The target is a bacterial ATP-dependent Clp protease adapter protein: MLYFDRNKNFDLLSKAIIDKELKDLFQTEKSKKYAVILHNDRFNSVEYVTKVIKDVFNYSMSKSIWLMLKAHFTGKSTLWIGSQKKAEEKKNKMISYGPDPGMVHRGAQPLQVTVEQCE

The starting design is a 91-residue minibinder: EEEEEEEEGEGEMTKEELREALELLNEFFEKIRKRDFKSPEGQEAQRKLVQLFPSYFKELFEKLEAGTLTQSEADEAIKTFTDLANQALNQ

Here is the predicted structure of the unmutated complex.
Amino acid sequence: MLYFDRNKNFDLLSKAIIDKELKDLFQTEKSKKYAVILHNDRFNSVEYVTKVIKDVFNYSMSKSIWLMLKAHFTGKSTLWIGSQKKAEEKKNKMISYGPDPGMVHRGAQPLQVTVEQCE
Amino acid sequence: EEEEEEEEGEGEMTKEELREALELLNEFFEKIRKRDFKSPEGQEAQRKLVQLFPSYFKELFEKLEAGTLTQSEADEAIKTFTDLANQALNQ
Repeated sequence: MLYFDRNKNFDLLSKAIIDKELKDLFQTEKSKKYAVILHNDRFNSVEYVTKVIKDVFNYSMSKSIWLMLKAHFTGKSTLWIGSQKKAEEKKNKMISYGPDPGMVHRGAQPLQVTVEQCE
Repeated sequence: EEEEEEEEGEGEMTKEELREALELLNEFFEKIRKRDFKSPEGQEAQRKLVQLFPSYFKELFEKLEAGTLTQSEADEAIKTFTDLANQALNQ
């Protein structure tokens, strides 16, 4: 289970409390959000990873490359946020592409993707 | 109840996201520039990339900071660099 710690900033906290009280008065609870997270991978090529991101999420080339580079250089990249069902479907679709065919003999595995609850 | 805040993948990148993308792209270029390619084909691809990318990147970054870089220009530029980088890596 993934937890998000809240930053303690007095002005930000006061605004958050007021906003929450107004929402509680006039609407039902928000839907929970889940993130599709790509983890760094040293075997699949940058081209392959970019292609899978672009295909699964229908992103622009720039966004797909940006998200791939974030995983490559910072260790992980949040690709998408939404409902748990859709997040799991996107994760499963990414994994279903399998390892980079050109890199299997060097140890490539399917992309390392997780679904993690946001808060 | 949580408010739905789904961000589909078709939105434009923010200026800050584009800045990060260009910075990461430059880090990728530096790794390729420093790599010791052994084949003549890899060395030639590396040479072409080194010759073209610095001025190309400078122009893109200046447009981004001036607020004149469009999403279409960013897409074309980043794809062009990635294609050149892949040519070098495939040698």

The site is mostly helical. The binder's first helix lies against target Trp66, Leu69, Lys70 and Phe73, while its third helix meets target Met61, Ser62 and Ile65. All structures and binding changes here are computed predictions, with no measurements behind them. Each candidate makes substitutions in the working design, the best binder so far, and is compared with it.

## Positions 20 and 79

Problem: What comes of the charge-preserving pair Glu20→Asp + Lys79→Arg?

Solution: The candidate ranks far worse and has no reliable bound structure. Binder Glu20 normally rests against target Trp66 and Lys70, and binder Lys79 against target Met61. Aspartate may be too short, though either substitution could be responsible.

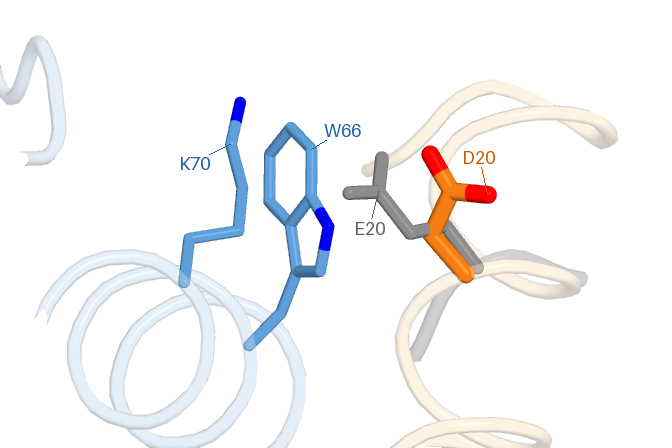
Glu20→Asp beside target Trp66 and Lys70, with the old side chain gray, the new one orange and target residues blue. Dashes in these pictures mark polar contacts in a single prediction; the text goes by what most predictions agree on, which may be fewer bonds.

## Positions 8 and 27

Problem: How does Glu8→Leu + Glu27→Pro fare?

Solution: The calculation disfavors it, and its placement is uncertain. Binder Glu8 has no stable contact, but Glu27 meets target Phe73 from within the first helix. Proline disrupts helical hydrogen bonding, making it the likelier cause.

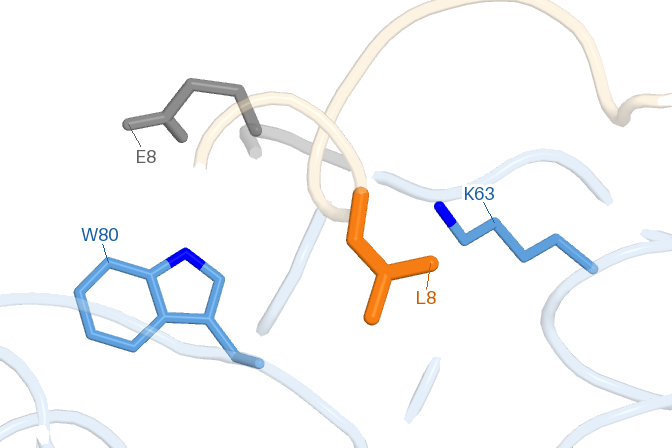
Glu8→Leu, with target Lys63 and Trp80.

## Positions 1 and 79

Problem: Where does Glu1→Tyr + Lys79→Gly rank?

Solution: It ranks better and becomes the working design. Binder position 1 has no lasting contact before or after. Lys79 leans on target Met61, whereas glycine only grazes target Met61 and Ile65. These contacts do not explain the gain.

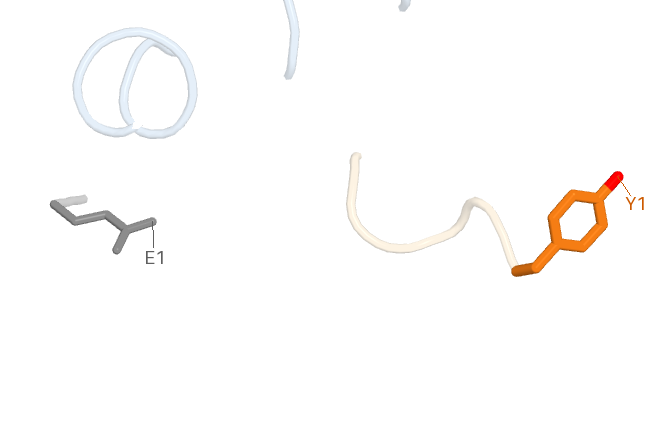
Glu1→Tyr, with no target residue near enough to draw.

## Positions 13 and 89

Problem: What is the effect of Met13→Ala + Leu89→Lys?

Solution: The pair is strongly disfavored, with no dependable pose. Binder Met13 reaches from a loop to target Ser62, Lys63 and Trp66, while binder Leu89 brushes target Val46. Alanine probably gives up much of that loop packing, although a charge near the valine could also cost something.

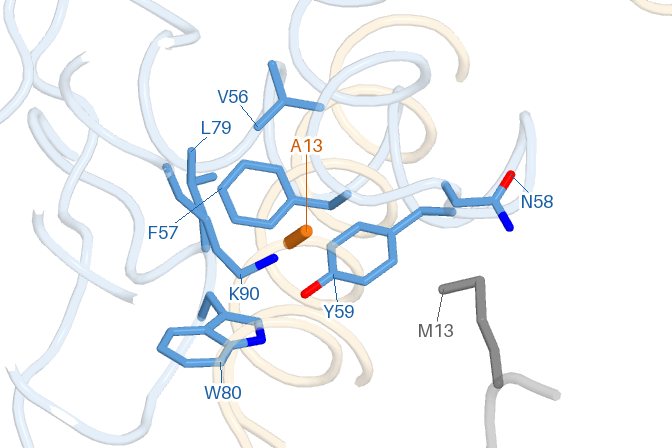
Met13→Ala overlaid on the earlier pose, with target residues including Phe57, Tyr59 and Trp80.

## Positions 10 and 20

Problem: Does Glu10→Leu + Glu20→Lys help or hurt?

Solution: It ranks far worse and cannot be placed with confidence. Binder Glu10 only skims target Tyr59 and Lys63, but in the working design Glu20 hydrogen-bonds to target Trp66. Lysine cannot accept a hydrogen bond from the tryptophan ring, which may contribute.

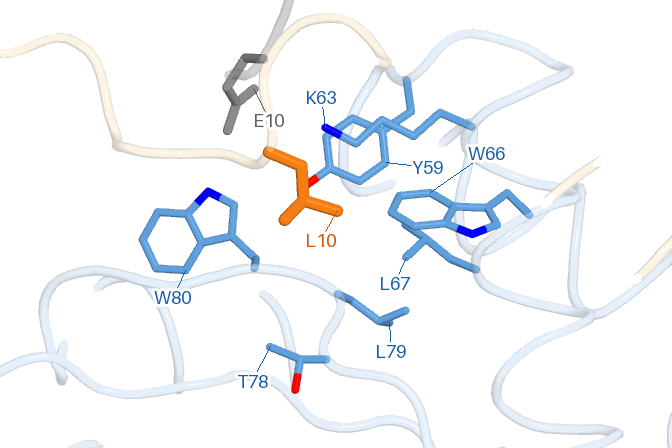
Glu10→Leu, with target residues including Tyr59, Lys63 and Trp66.

## Position 24

Problem: What does Leu24→Lys do on its own?

Solution: The calculation heavily disfavors it and finds no convincing complex. Binder Leu24 nestles among target Leu69, Lys70 and Phe73. Lysine would presumably bring a charge into this greasy patch, next to another positive side chain.

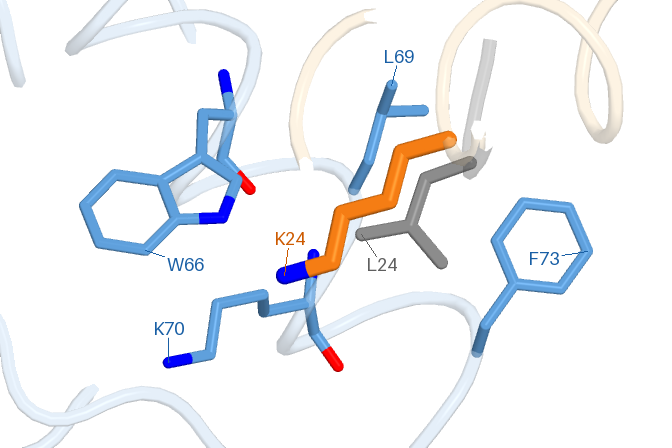
Leu24→Lys among target Trp66, Leu69, Lys70 and Phe73.

## Position 27

Problem: How does the charge reversal Glu27→Lys rank?

Solution: It ranks better and is carried forward. Both side chains lie against target Phe73, so the contacts give no clear reason. Lysine's longer hydrocarbon stem may cover the ring better while leaving its charge in water.

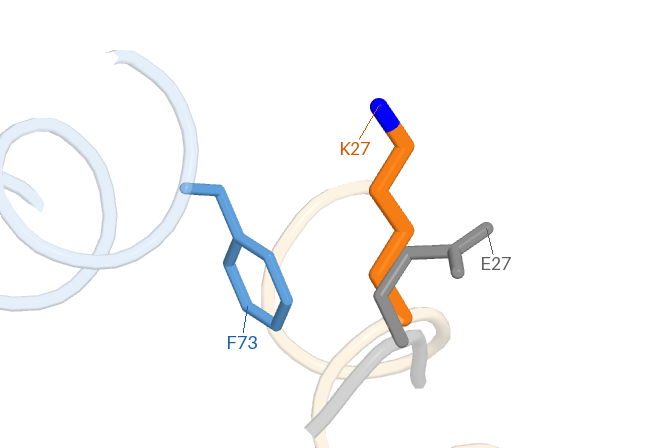
Glu27→Lys beside target Phe73.

## Positions 24 and 25

Problem: What follows from the isomer swaps Leu24→Ile + Leu25→Ile?

Solution: The candidate ranks far worse, and its pose is unresolved. Binder Leu24 contacts target Leu69, Lys70 and Phe73, and binder Leu25 just reaches that same leucine. Isoleucine branches nearer the backbone, so shape or helix stability may suffer at either position.

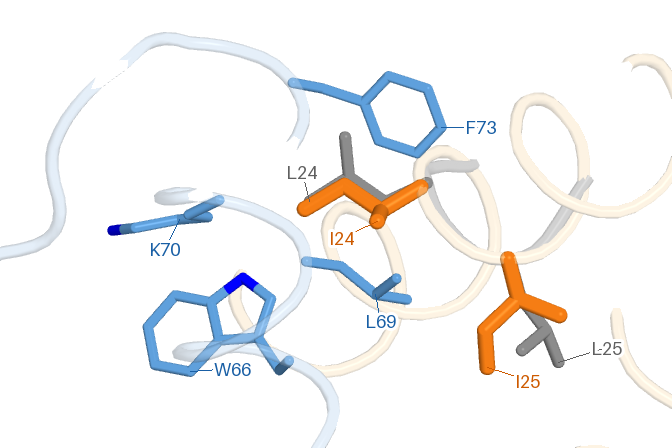
Leu24→Ile + Leu25→Ile, with target Trp66, Leu69, Lys70 and Phe73.

## Positions 13 and 27

Problem: How does the calculation treat Met13→Ile + Lys27→Trp?

Solution: It strongly disfavors the pair and gives no trustworthy arrangement. Isoleucine may fit poorly where binder Met13 meets target Ser62, Lys63 and Trp66. Alternatively, tryptophan may be too bulky to replace lysine against target Phe73.

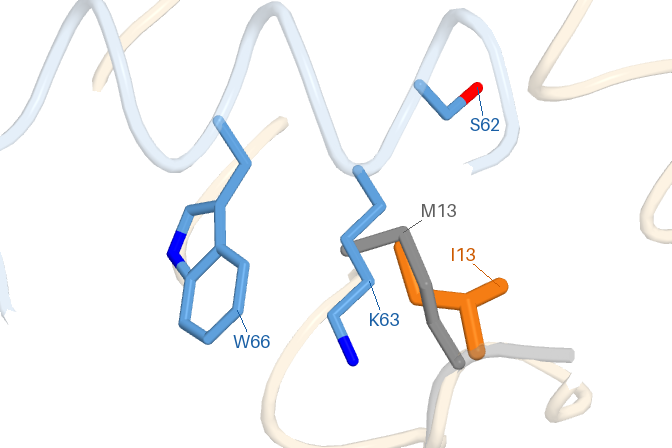
Met13→Ile near target Ser62, Lys63 and Trp66.

## Positions 4 and 17

Problem: What happens with two new aromatics, Glu4→Trp + Glu17→Trp?

Solution: They rank far worse, leaving the binder's position in doubt. Binder Glu4 has no regular partner, while Glu17 sits against target Trp66. A large ring at position 17 might crowd that contact.

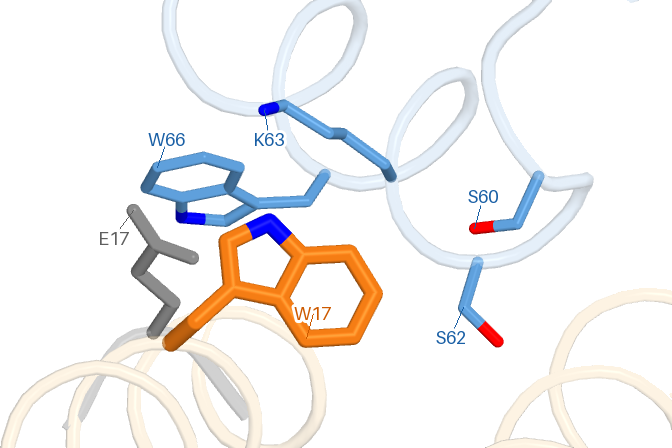
Glu17→Trp, with target Ser60, Ser62, Lys63 and Trp66.

## Positions 17 and 20

Problem: Where does Glu17→Val + Glu20→Gln land?

Solution: Far below the working design, and without a credible pose. Both binder glutamates touch target Trp66; Glu20 also hydrogen-bonds to it and meets target Lys70. Removing two negative charges near the target's lysines may be costly, as may valine's poor fit in helices.

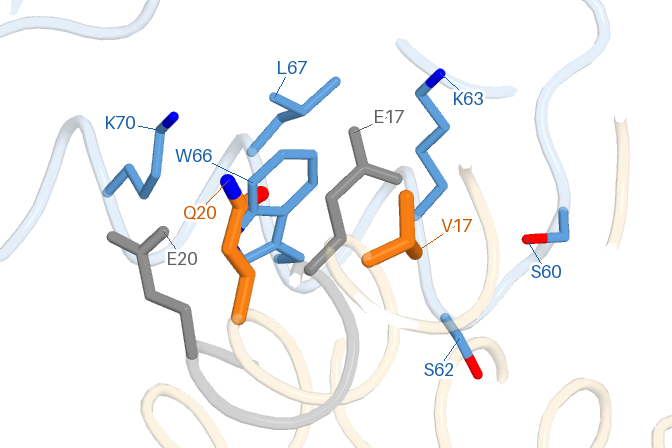
Glu17→Val + Glu20→Gln, with target residues including Lys63, Trp66 and Lys70.

## Position 25

Problem: What difference does Leu25→Gly make?

Solution: The substitution is strongly disfavored, and no reliable complex emerges. Binder Leu25 has only a glancing contact with target Leu69, too little to explain the drop. Glycine may loosen the first helix or leave a hole in the binder's own core.

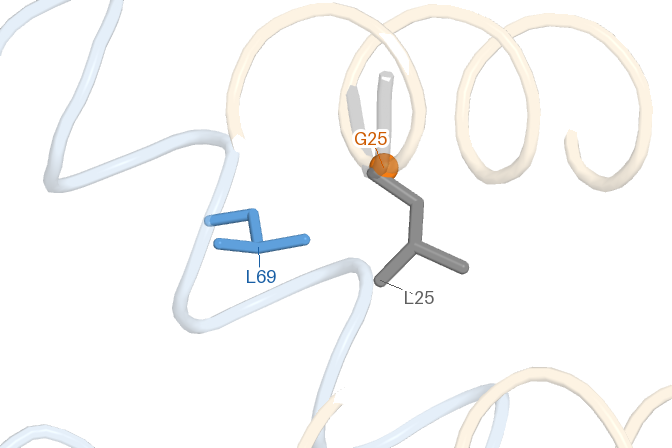
Leu25→Gly near target Leu69.

## Positions 78 and 91

Problem: How does Ile78→Met + Gln91→Asn compare?

Solution: It is favored, and both substitutions are kept. Methionine touches target Ser62 and Ile65, as isoleucine does, and binder position 91 still has no steady contact.

Elsewhere, binder Leu25 settles against target Leu69, and binder Gln71 gains a hydrogen bond to target Ser62. Binder Ala74 and Asp75 lose backbone hydrogen bonds to that serine, and binder Thr82 eases off target Ile65. Flexible methionine may let the helices reseat, though its effect is not isolated.

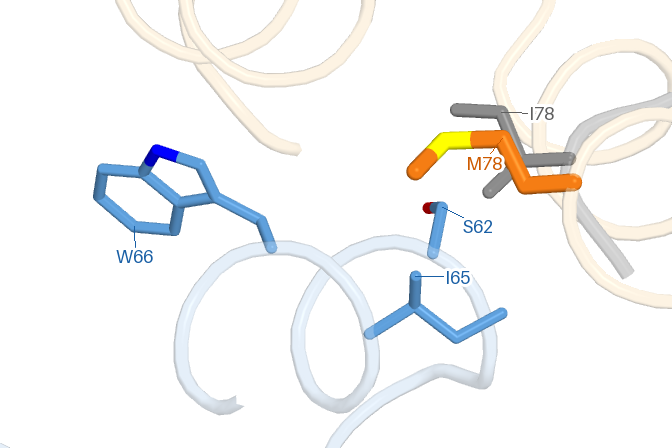
Ile78→Met beside target Ser62, Ile65 and Trp66.

## Positions 82 and 90

Problem: What results from Thr82→Leu + Asn90→Val?

Solution: The candidate ranks better and takes over as the working design. Where threonine only brushes target Val46 and Ile65, leucine packs against both, plus target Glu47 and Thr50. Binder position 90 goes from no stable contact to grazing target Ser45 and Arg106.

Binder Phe28 and Lys31 also gain contacts with target His72 and Phe73, respectively, and binder Asn86 gains a hydrogen bond to the backbone of target Glu47. Leucine filling a largely nonpolar space is a plausible cause, but valine may share the credit.

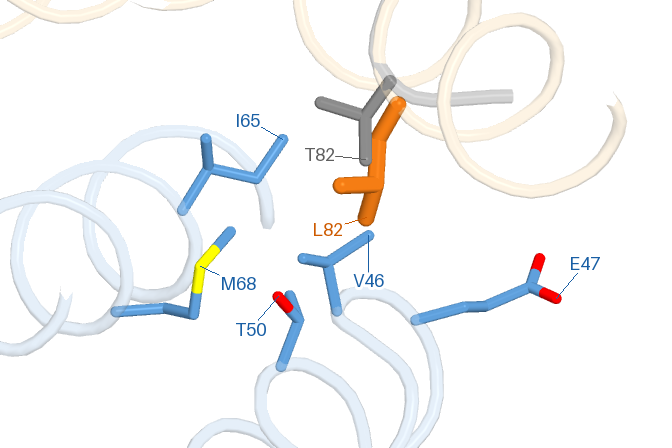
Thr82→Leu among target Val46, Glu47, Thr50, Ile65 and Met68.

## Positions 13 and 28

Problem: How do two leucines, Met13→Leu + Phe28→Leu, fare?

Solution: They rank about the same and are not adopted. Binder Leu13 keeps methionine's partners. Leu28 retains target Leu69 and Phe73 but loses target Val46 and His72. Contacts from binder Lys31 to target Phe73 and binder Leu82 to target Glu47 also lapse, suggesting some slack at these edges.

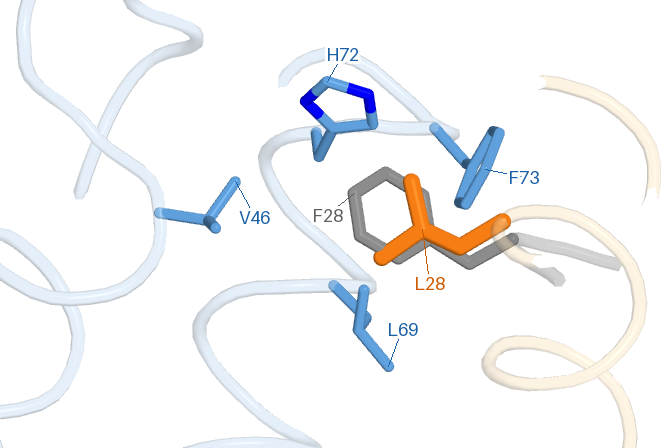
Phe28→Leu, with target Val46, Leu69, His72 and Phe73.

## Positions 21 and 76

Problem: What does the calculation make of Ala21→Leu + Glu76→Asp?

Solution: It has no clear preference, so the working design stays. Leucine extends alanine's contact with target Trp66 to target Ser62 and Ile65, while binder position 76 remains unengaged. Binder Leu25 loses target Leu69, and the backbones of binder Ala74 and Asp75 replace Gln71 in bonding to target Ser62. The gains and losses may cancel.

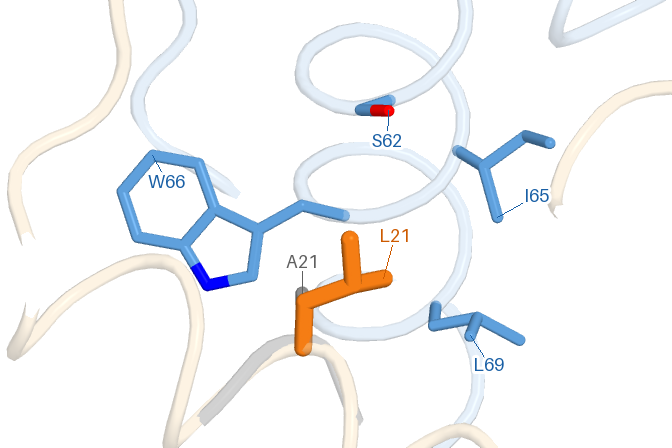
Ala21→Leu among target Ser62, Ile65, Trp66 and Leu69.

## Positions 78 and 86

Problem: Where does Met78→Ile + Asn86→Gly rank?

Solution: It ranks far worse. Isoleucine keeps the contacts with target Ser62 and Ile65, while hydrogen bonding to that serine shifts from binder Gln71 to the Ala74 and Asp75 backbones. Binder Asn86 lies against target Val46 and Glu47, bonding to the glutamate's backbone and side chain, whereas glycine offers only a backbone hydrogen bond. That loss probably matters, though the return to isoleucine may too.

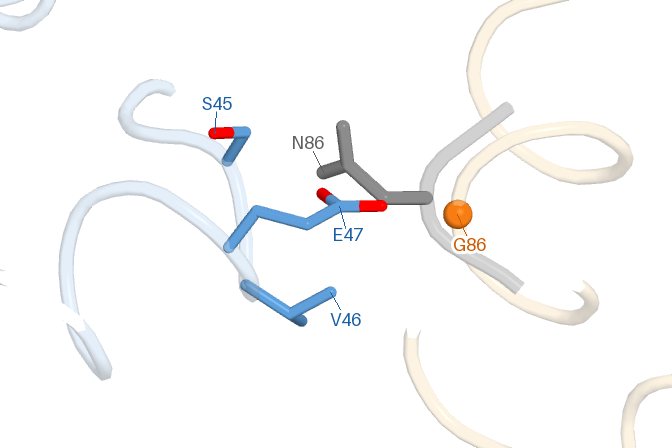
Asn86→Gly near target Ser45, Val46 and Glu47.

## Position 83

Problem: What comes of reversing a charge with Asp83→Arg?

Solution: The ranking is essentially unchanged, and aspartate stays. Binder Asp83 sits near the likewise negative target Glu47, which arginine only just touches. Water may screen these charges enough that removing the repulsion brings little.

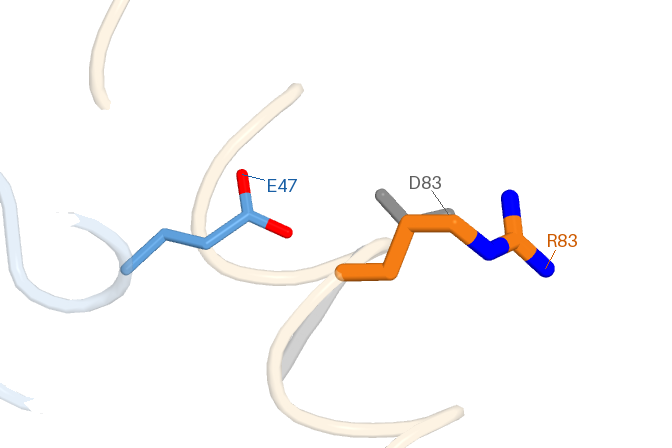
Asp83→Arg beside target Glu47.

## What the predictions favor

The best design overall carries Glu1→Tyr + Glu27→Lys + Ile78→Met + Lys79→Gly + Thr82→Leu + Asn90→Val + Gln91→Asn and ranks far better than the start: YEEEEEEEGEGEMTKEELREALELLNKFFEKIRKRDFKSPEGQEAQRKLVQLFPSYFKELFEKLEAGTLTQSEADEAMGTFLDLANQALVN

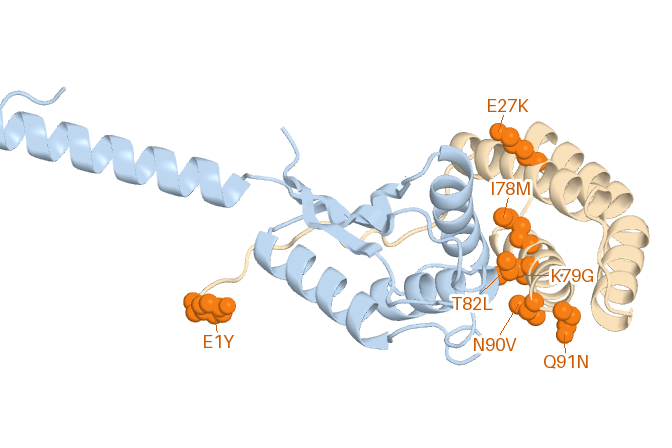
The final complex, with the target pale blue, the binder pale orange and side chains that differ from the start as orange spheres.

The predictions favor nonpolar cover for target Trp66, Leu69 and Phe73. On the binder, that means leucine at 24, backed by Leu25, along with Met13 and Phe28, for which a pair of leucines is tolerated. Lysine is preferred to glutamate at binder position 27, beside target Phe73. Keeping binder Glu17 and Glu20 beside target Trp66 is also favored, though that evidence comes from paired substitutions.

On the binder's third helix, the favored design sets hydrophobic Met78 and Leu82 against target Ile65, with the leucine extending to target Val46. Polar side chains flank them: binder Gln71 and Asp75 hydrogen-bond to target Ser62, and binder Asn86 to target Glu47.

The calculation disfavors lysine at binder position 24 and glycine at 25. Paired substitutions also argue against proline at 27, glycine at 86, and side chains that branch near the backbone at 13, 17, 24 or 25. Extra contacts or better-matched charges alone do not ensure stronger predicted binding; this surface appears to favor side chains that fit it closely while supporting the binder's helices.